# A minibinder against an Enterococcus HNH motif protein

The binder covers one face of a helix near the target's C-terminus, along with the loop leading into it. Leucine, isoleucine, methionine and threonine line this surface, with charged side chains around its edges. The target is an Enterococcus protein containing an HNH endonuclease signature motif, and the binder is a 65-residue chain with three helices.

Target sequence: MDRRGGWNRGKKTGPRKTENRNSLPIGSETVFRGVIHIKTKRGKWEPKHRWLWEQECGPIPDKHIVVFRDGDKNNVVIENLMLVTRHELAILNKKKMLDVPNQYRETAILTGKIMAKSLERGKEIGL

Starting binder: MKKSPNERLKELGEYLDLFPDDNSEVLAVLEEWFKNPPKEGDYESYSKFLEKLFKAFEKIFKKKN

Structure prediction before any mutation:
């Protein structure tokens, strides 16, 4: 696959050979640690999936993160985004629930939400 | 048409939001997972876990109806 696939089509890729990112126009995209970032103002780069969520759905609630339903960090479309709490994410990671093929990733995320709800009630009743 | 696993999980989540104390059957299945979690990359064990979880939910739902 050409590295200029859908996530960088029609836009400049991230950092060029130059080190001066301030010269890039607003709306430019780069990849940092495997995540697409978008330039939203002078001197500010944001993860594109977080920015897209905020454009479509409003502010991200406290202690929430935006994750990819299909596990593909390059598939930045609103239909592929969902919220999880940091608590839910901790359960998903601790119990290794996301170690599944990408086609089952959303199902695993939803299962983790069930575990979070049930564990909170179990602690309250001494389980 | 048969409900997908994701639809069933969303229904269970909504149920637990409304009736948080009515979770003993679900907790039993989750506790089994904590004791014997599926191994990394073992989708069959994960799939069997989901089947048990849905059976627990069906028991709860049938009791209410």
């Amino acid at each position: 696959m050409d590295r200029r696939g859908g996530w960088n089509r029609g836009k400049k890729t991230g950092p060029r050979k130059t080190e001066n990112r301030n010269s890039l126009p607003i709306g430019s995209e780069t990849v940092f640690r495997g995540v697409i970032h978008i330039k939203t103002k002078r001197g500010k780069w944001e993860p594109k999936h977080r920015w897209l969520w905020e454009q479509e759905c409003g502010p991200i609630p406290d202690k929430h993160i935006v994750v990819f339903r299909d596990g593909d960090k390059n598939n930045v479309v609103i239909e592929n985004l969902m919220l999880v709490t940091r608590h839910e994410l901790a359960i998903l990671n601790k119990k290794k629930m996301l170690d599944v093929p990408n086609q089952y990733r959303e199902t695993a995320i939803l299962t983790g939400k069930i575990m979070a709800k049930s564990l909170e009630r179990g602690k309250e009743i001494g389980l | 048409m048969k409900k997908s696993p994701n639809e069933r999980l969303k229904e269970l989540g909504e149920y637990l939001d409304l009736f948080p104390d009515d979770n003993s059957e679900v907790l039993a299945v989750l506790e089994e997972w904590f004791k014997n979690p599926p191994k990394e990359g073992d989708y069959e064990s994960y799939s069997k876990f989901l089947e048990k979880l849905f059976k627990a939910f069906e028991k709860i739902f049938k009791k209410k109806n």

All structures and binding effects here come from computation, not experiment. Mutations are always in the binder, and each mutant is compared with the working design, the best so far.

## Tyrosine in place of Leu9, serine in place of Lys10, phenylalanine in place of Asp21

These mutations are predicted to be very harmful to binding, and the mutant has no reliable placement. In the starting design, Leu9 rests against the target's Thr107 and Leu110, Lys10 also touches Leu110, and Asp21 forms a salt bridge with target Arg121. Phenylalanine cannot keep that charge pair, and tyrosine may crowd the helix.

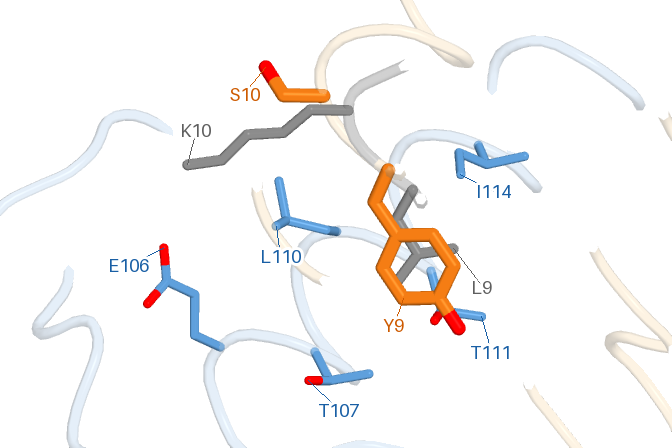
Tyrosine in place of Leu9 and serine in place of Lys10 near target Thr107 and Leu110, with old side chains gray, new ones orange and target residues blue. Only one of the repeated predictions is pictured each time, with dashes for its possible hydrogen bonds; some don't hold up in repeat predictions, and the text doesn't count them.

## Glycine in place of Leu9, methionine in place of Asp21, glutamate in place of Tyr43, alanine in place of Phe49

Set against the working design, this mutant is far inferior in predicted binding, with no dependable pose. Tyr43 ordinarily lies against target Pro101 and Tyr104, and Phe49 against Thr111 and Met115. Shrinking Leu9 and Phe49 probably strips away too much nonpolar surface.

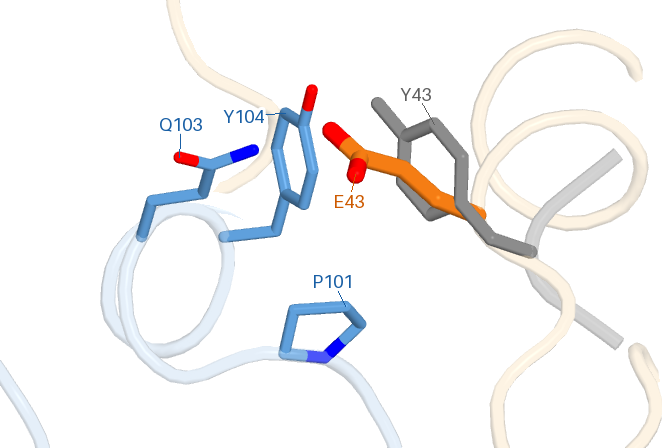
Glutamate in place of Tyr43, laid onto the earlier pose, near target Pro101 and Tyr104.

## Proline in place of Lys2, tyrosine in place of Trp33, proline in place of Glu40

This binder is expected to engage the target more tightly, and it becomes the working design. Glu40 sat close to the target's Asp99, so proline may relieve repulsion between like charges. Binder Asn6 also gains a hydrogen bond to target Glu106. Tyr33 gives up tryptophan's contacts with target Met97 and Met115, and position 2 has no steady contact before or after. No mutation can be credited separately.

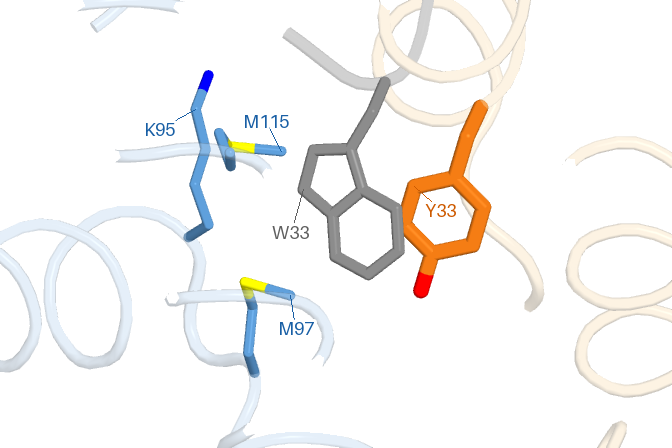
Tyrosine in place of Trp33, with target Lys95, Met97 and Met115.

## Arginine in place of Asn6, serine in place of Pro20, alanine in place of Leu27, valine in place of Tyr46

The predicted effect is severely harmful, leaving the pose uncertain. In the working design, Asn6 hydrogen-bonds to target Glu106 and Thr107, and Tyr46 to Thr111, while Pro20 meets Arg121 and Leu27 meets Ser118. The mutations therefore disturb both ends of the target helix.

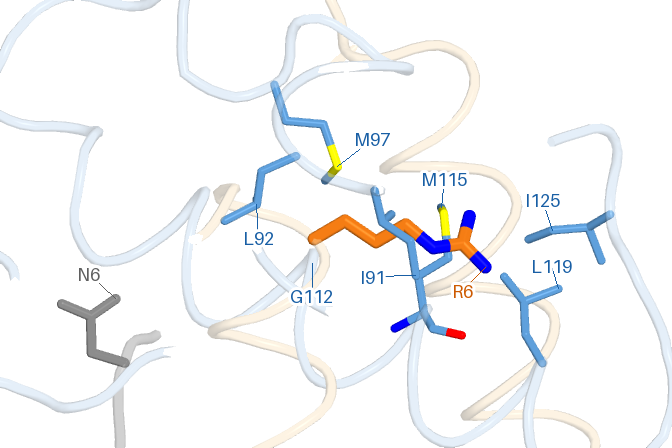
Arginine in place of Asn6, laid onto the earlier pose, with target Leu92, Met97, Met115 and Leu119.

## Glutamate in place of Asn6, tyrosine in place of Leu16, aspartate in place of Tyr43

Modelled binding is far inferior to the working design's, and no trustworthy complex emerges. Glutamate would put negative charge beside target Glu106, which may be costly. Leu16 also loses its fit against target Ile114 and Lys117, and aspartate is a poor partner for the ring of target Tyr104.

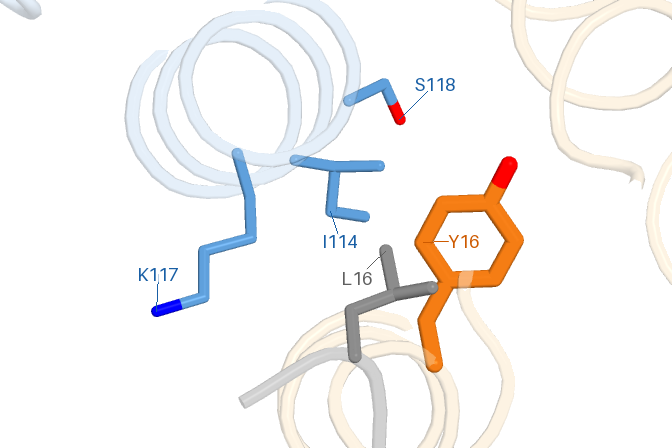
Tyrosine in place of Leu16, with target Ile114, Lys117 and Ser118.

## Tyrosine in place of Leu9, aspartate in place of Phe34, serine in place of Tyr46

This mutant is predicted to hold the target much less tightly and finds no settled position. Phe34 normally covers target Lys95, Met97 and Met115. Burying aspartate against methionines is likely expensive, and serine lacks the ring that Tyr46 lays against target Tyr104.

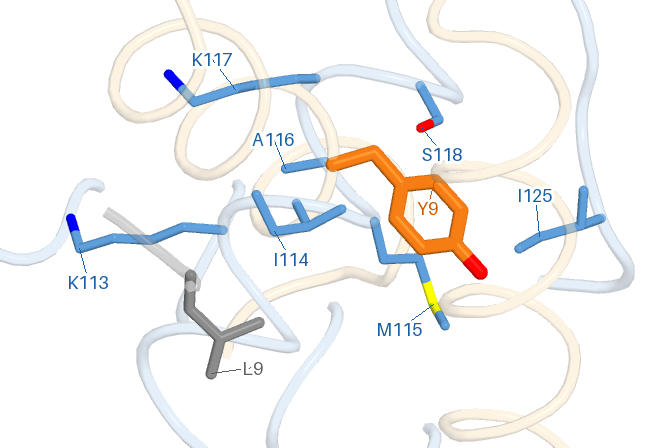
Tyrosine in place of Leu9, laid onto the earlier pose, with target Ile114, Met115 and Ser118.

## Valine in place of Leu9, isoleucine in place of Pro20, leucine in place of Phe34, phenylalanine in place of Tyr46

The combination is computed to be very harmful, with no reliable pose. All the new side chains are nonpolar, so hydrophobicity alone seems insufficient. Valine is shorter than leucine and less comfortable in a helix, and Phe46 lacks the hydroxyl for bonding to target Thr111.

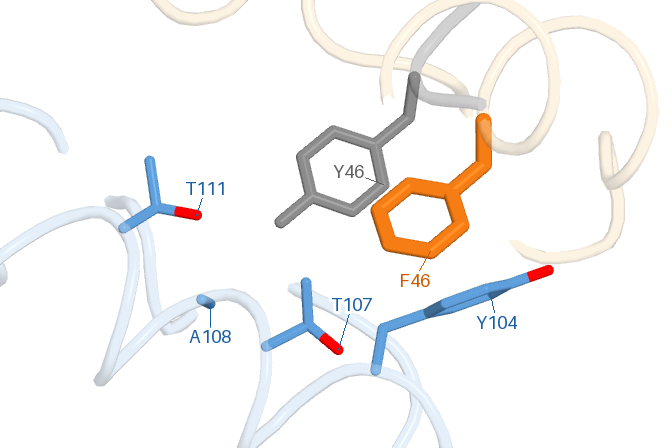
Phenylalanine in place of Tyr46, with target Tyr104, Thr107, Ala108 and Thr111.

## Phenylalanine in place of Leu9, glutamine in place of Pro20, isoleucine in place of Phe34

Predicted binding falls far below that of the working design, and the placement is unresolved. Larger and smaller residues at position 9 have now both accompanied losses, suggesting that leucine's shape suits target Thr107 and Leu110. Replacing Pro20 may also loosen the binder loop beside target Arg121.

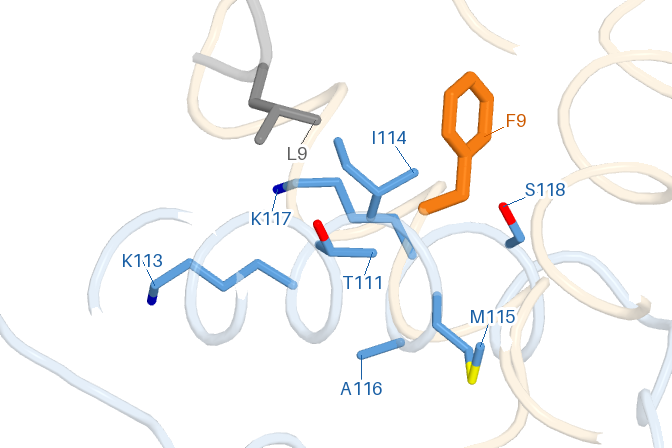
Phenylalanine in place of Leu9, laid onto the earlier pose, with target Thr111, Ile114 and Met115.

## Proline in place of Leu9, aspartate in place of Leu16, glycine in place of Asp21, isoleucine in place of Leu27

This binder is expected to engage much less tightly, without a credible pose. Proline probably disrupts the first helix, while aspartate brings charge to where leucine met target Ile114.

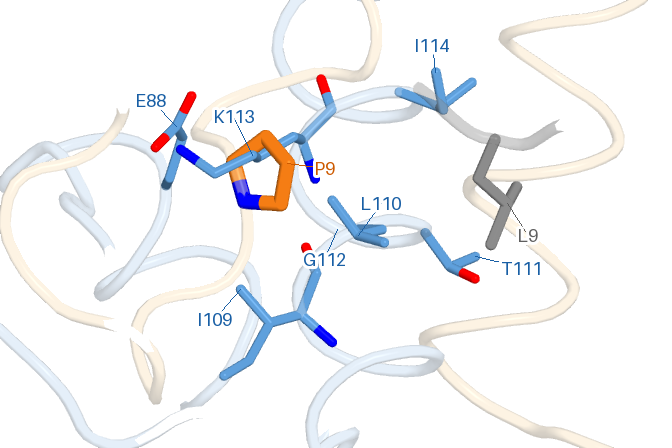
Proline in place of Leu9, laid onto the earlier pose, with target Leu110, Thr111 and Ile114.

## Aspartate in place of Asn6, phenylalanine in place of Leu12, leucine in place of Phe34

These mutations are predicted to be harmful, and the binder adopts a different pose. Asp6 and Leu34 have no steady target contacts, and residue 12 moves from target Ile114 to Glu106 and Thr107. Repulsion between Asp6 and target Glu106 could contribute to the shift.

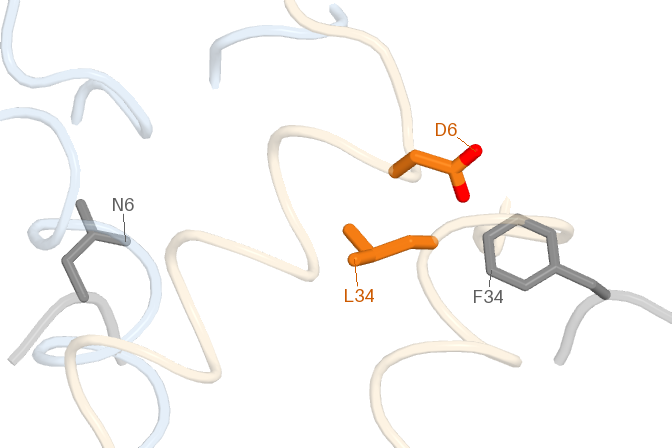
Aspartate in place of Asn6 and leucine in place of Phe34, with the old binder laid onto the new pose and no target residue close enough to draw.

## Isoleucine in place of Lys10, isoleucine in place of Glu31, phenylalanine in place of Tyr46

Computed binding is essentially indistinguishable from the working design's, which is retained. Ile10 still touches target Leu110 but loses lysine's salt bridge to Glu106 and its proximity to the like-charged Arg69. Ile31 grazes target Leu127. Phe46 keeps target Thr107 while losing Tyr104 and the hydrogen bond to Thr111, so that bond appears dispensable.

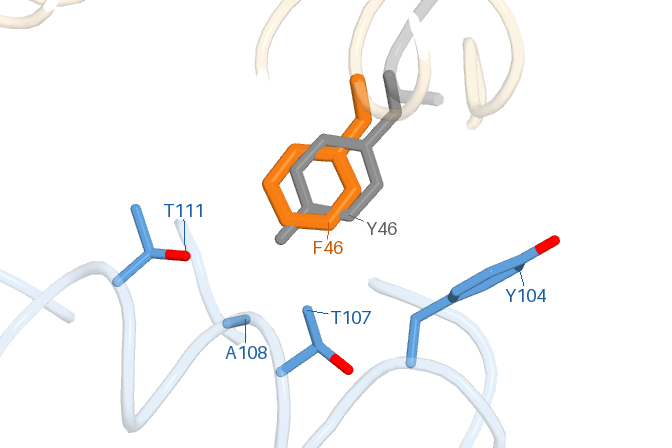
Phenylalanine in place of Tyr46, with target Tyr104, Thr107, Ala108 and Thr111.

## Leucine in place of Pro5, phenylalanine in place of Leu30, phenylalanine in place of Tyr46, leucine in place of Ser47

This mutant is predicted to bind more tightly and becomes the working design. Leu5 and Leu47 make new contacts with target Thr107 and Tyr104, respectively. Phe30 spans target Thr111, Ile114 and Met115, where leucine reached only Met115, and Phe46 nestles among Val100, Thr107, Ala108 and Thr111. Broader nonpolar burial plausibly explains the joint gain.

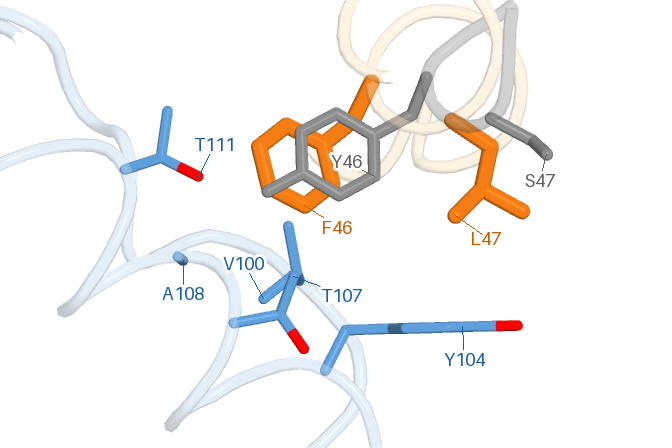
Phenylalanine in place of Tyr46 and leucine in place of Ser47, with target Val100, Tyr104, Thr107, Ala108 and Thr111.

## Glutamate in place of Asp21, leucine in place of Phe30, alanine in place of Phe34, serine in place of Leu47

The modelled effect is very harmful, and the pose becomes unreliable. Positions 30 and 47 revert to their starting residues, while alanine removes the other ring resting on target Met115, probably leaving that patch poorly covered. Asp21 has no steady contact left to lose.

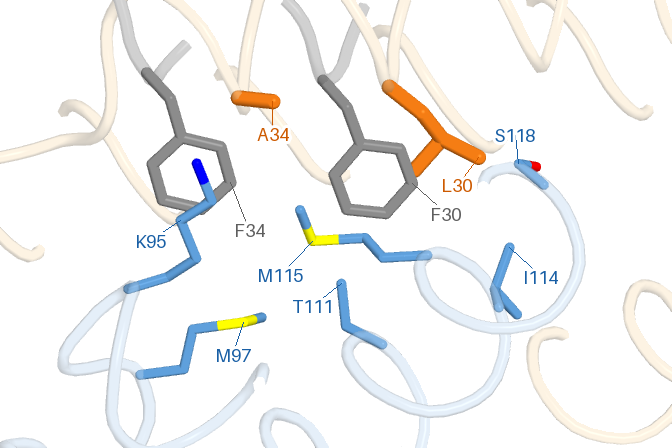
Leucine in place of Phe30 and alanine in place of Phe34, with target Lys95, Met97, Ile114 and Met115.

## Tyrosine in place of Asn6, tryptophan in place of Gly13, methionine in place of Leu47

Against the working design, predicted binding is far inferior, with no convincing placement. Gly13 just skims target Ile114 and Lys117, so tryptophan may not fit. Tyrosine also displaces the small amide that hydrogen-bonds to target Thr107.

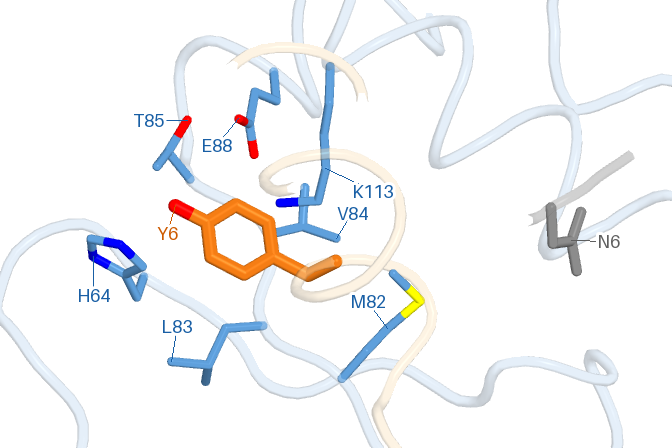
Tyrosine in place of Asn6, laid onto the earlier pose, with target Met82, Val84 and Glu88.

## Glutamate in place of Asp21, isoleucine in place of Phe34, alanine in place of Tyr43

This binder is expected to engage the target more tightly, and all three mutations are carried forward. Ile34 keeps target Lys95 and trades the methionines for Leu119, Ala43 still meets Pro101 and Tyr104, and Glu21 makes no steady contact. Elsewhere, binder Leu9 reaches target Ile114, Asn23 hydrogen-bonds to Ser118 and Phe30 extends to it, though Phe49 eases off Thr111. The smaller side chains may let the binder seat better. Ile34 and Glu21 both appeared in earlier losing mutants, so context matters.

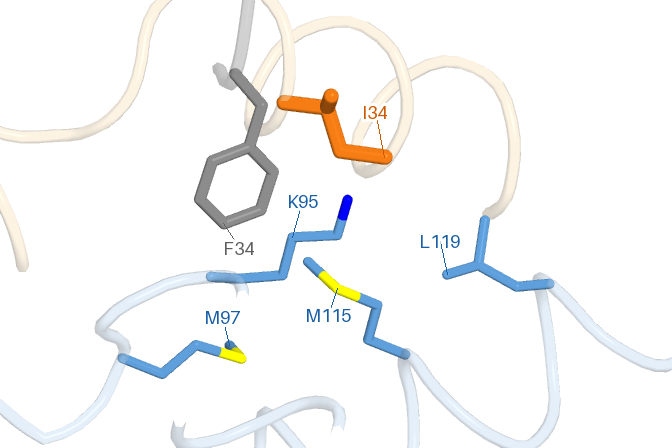
Isoleucine in place of Phe34, with target Lys95, Met97, Met115 and Leu119.

## Leucine in place of Phe30, serine in place of Glu31, leucine in place of Phe49

These mutations are predicted to harm binding. Leu30 retains target Ile114 and Met115 but loses Thr111 and Ser118, although binder Leu27 now touches the latter. Positions 31 and 49 lose only glancing contacts, making the missing ring at 30 the likeliest cause.

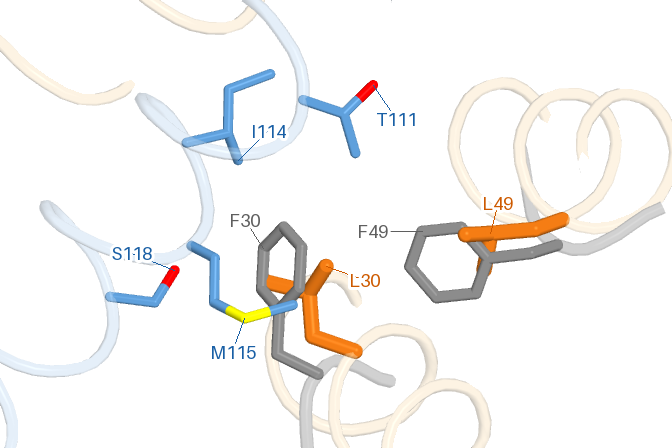
Leucine in place of Phe30 and in place of Phe49, with target Thr111, Ile114, Met115 and Ser118.

## Valine in place of Leu9, leucine in place of Phe30, serine in place of Ile34, serine in place of Gly41

Computed binding is far inferior to the working design's. Val9 keeps only target Leu110, Leu30 only Met115, and Ser34 only Lys95. Ser41 loses glycine's backbone hydrogen bond to target Asp99, and binder Asn23 loses its bond to the Ser118 backbone. Gains elsewhere, including binder Phe49 against target Thr111, apparently cannot compensate.

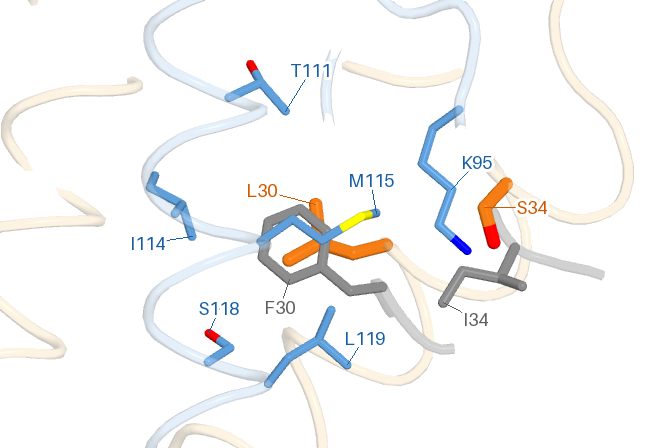
Leucine in place of Phe30 and serine in place of Ile34, with target Lys95, Ile114, Met115 and Leu119.

## The final design

The best design carries Pro2, Leu5, Glu21, Phe30, Tyr33, Ile34, Pro40, Ala43, Phe46 and Leu47. It is predicted to bind far better than the start, with a confidently modelled interface.

Final binder: MPKSLNERLKELGEYLDLFPEDNSEVLAVFEEYIKNPPKPGDAESFLKFLEKLFKAFEKIFKKKN

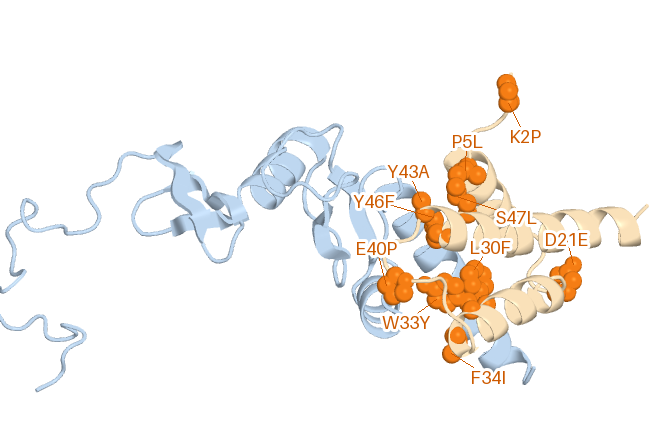
The final complex, with the target pale blue, the binder pale orange and side chains that differ from the start as orange spheres.

## What this target wants

The predictions favor a continuous nonpolar cover over the target helix: binder Leu9 against Thr107, Leu110 and Ile114, and an aromatic ring at 30 spanning Thr111 to Ser118. Binder Leu5, Phe46 and Leu47 gather around target Tyr104, where alanine suffices at 43. Tyr33 and Ile34 cover the target's methionines, Lys95 and Leu119.

Polar contacts frame this core: binder Asn6 with target Thr107, Asp17 with Lys117, Asn23 with Ser118, and the Gly41 backbone with Asp99.

Since mutations always came in groups, individual preferences remain inferences. The predictions argue against replacing Leu9, Asn6 or Pro20, shrinking Phe30, adding bulk at Gly13, putting a polar or tiny side chain at 34, and placing acids beside target Asp99 or Glu106.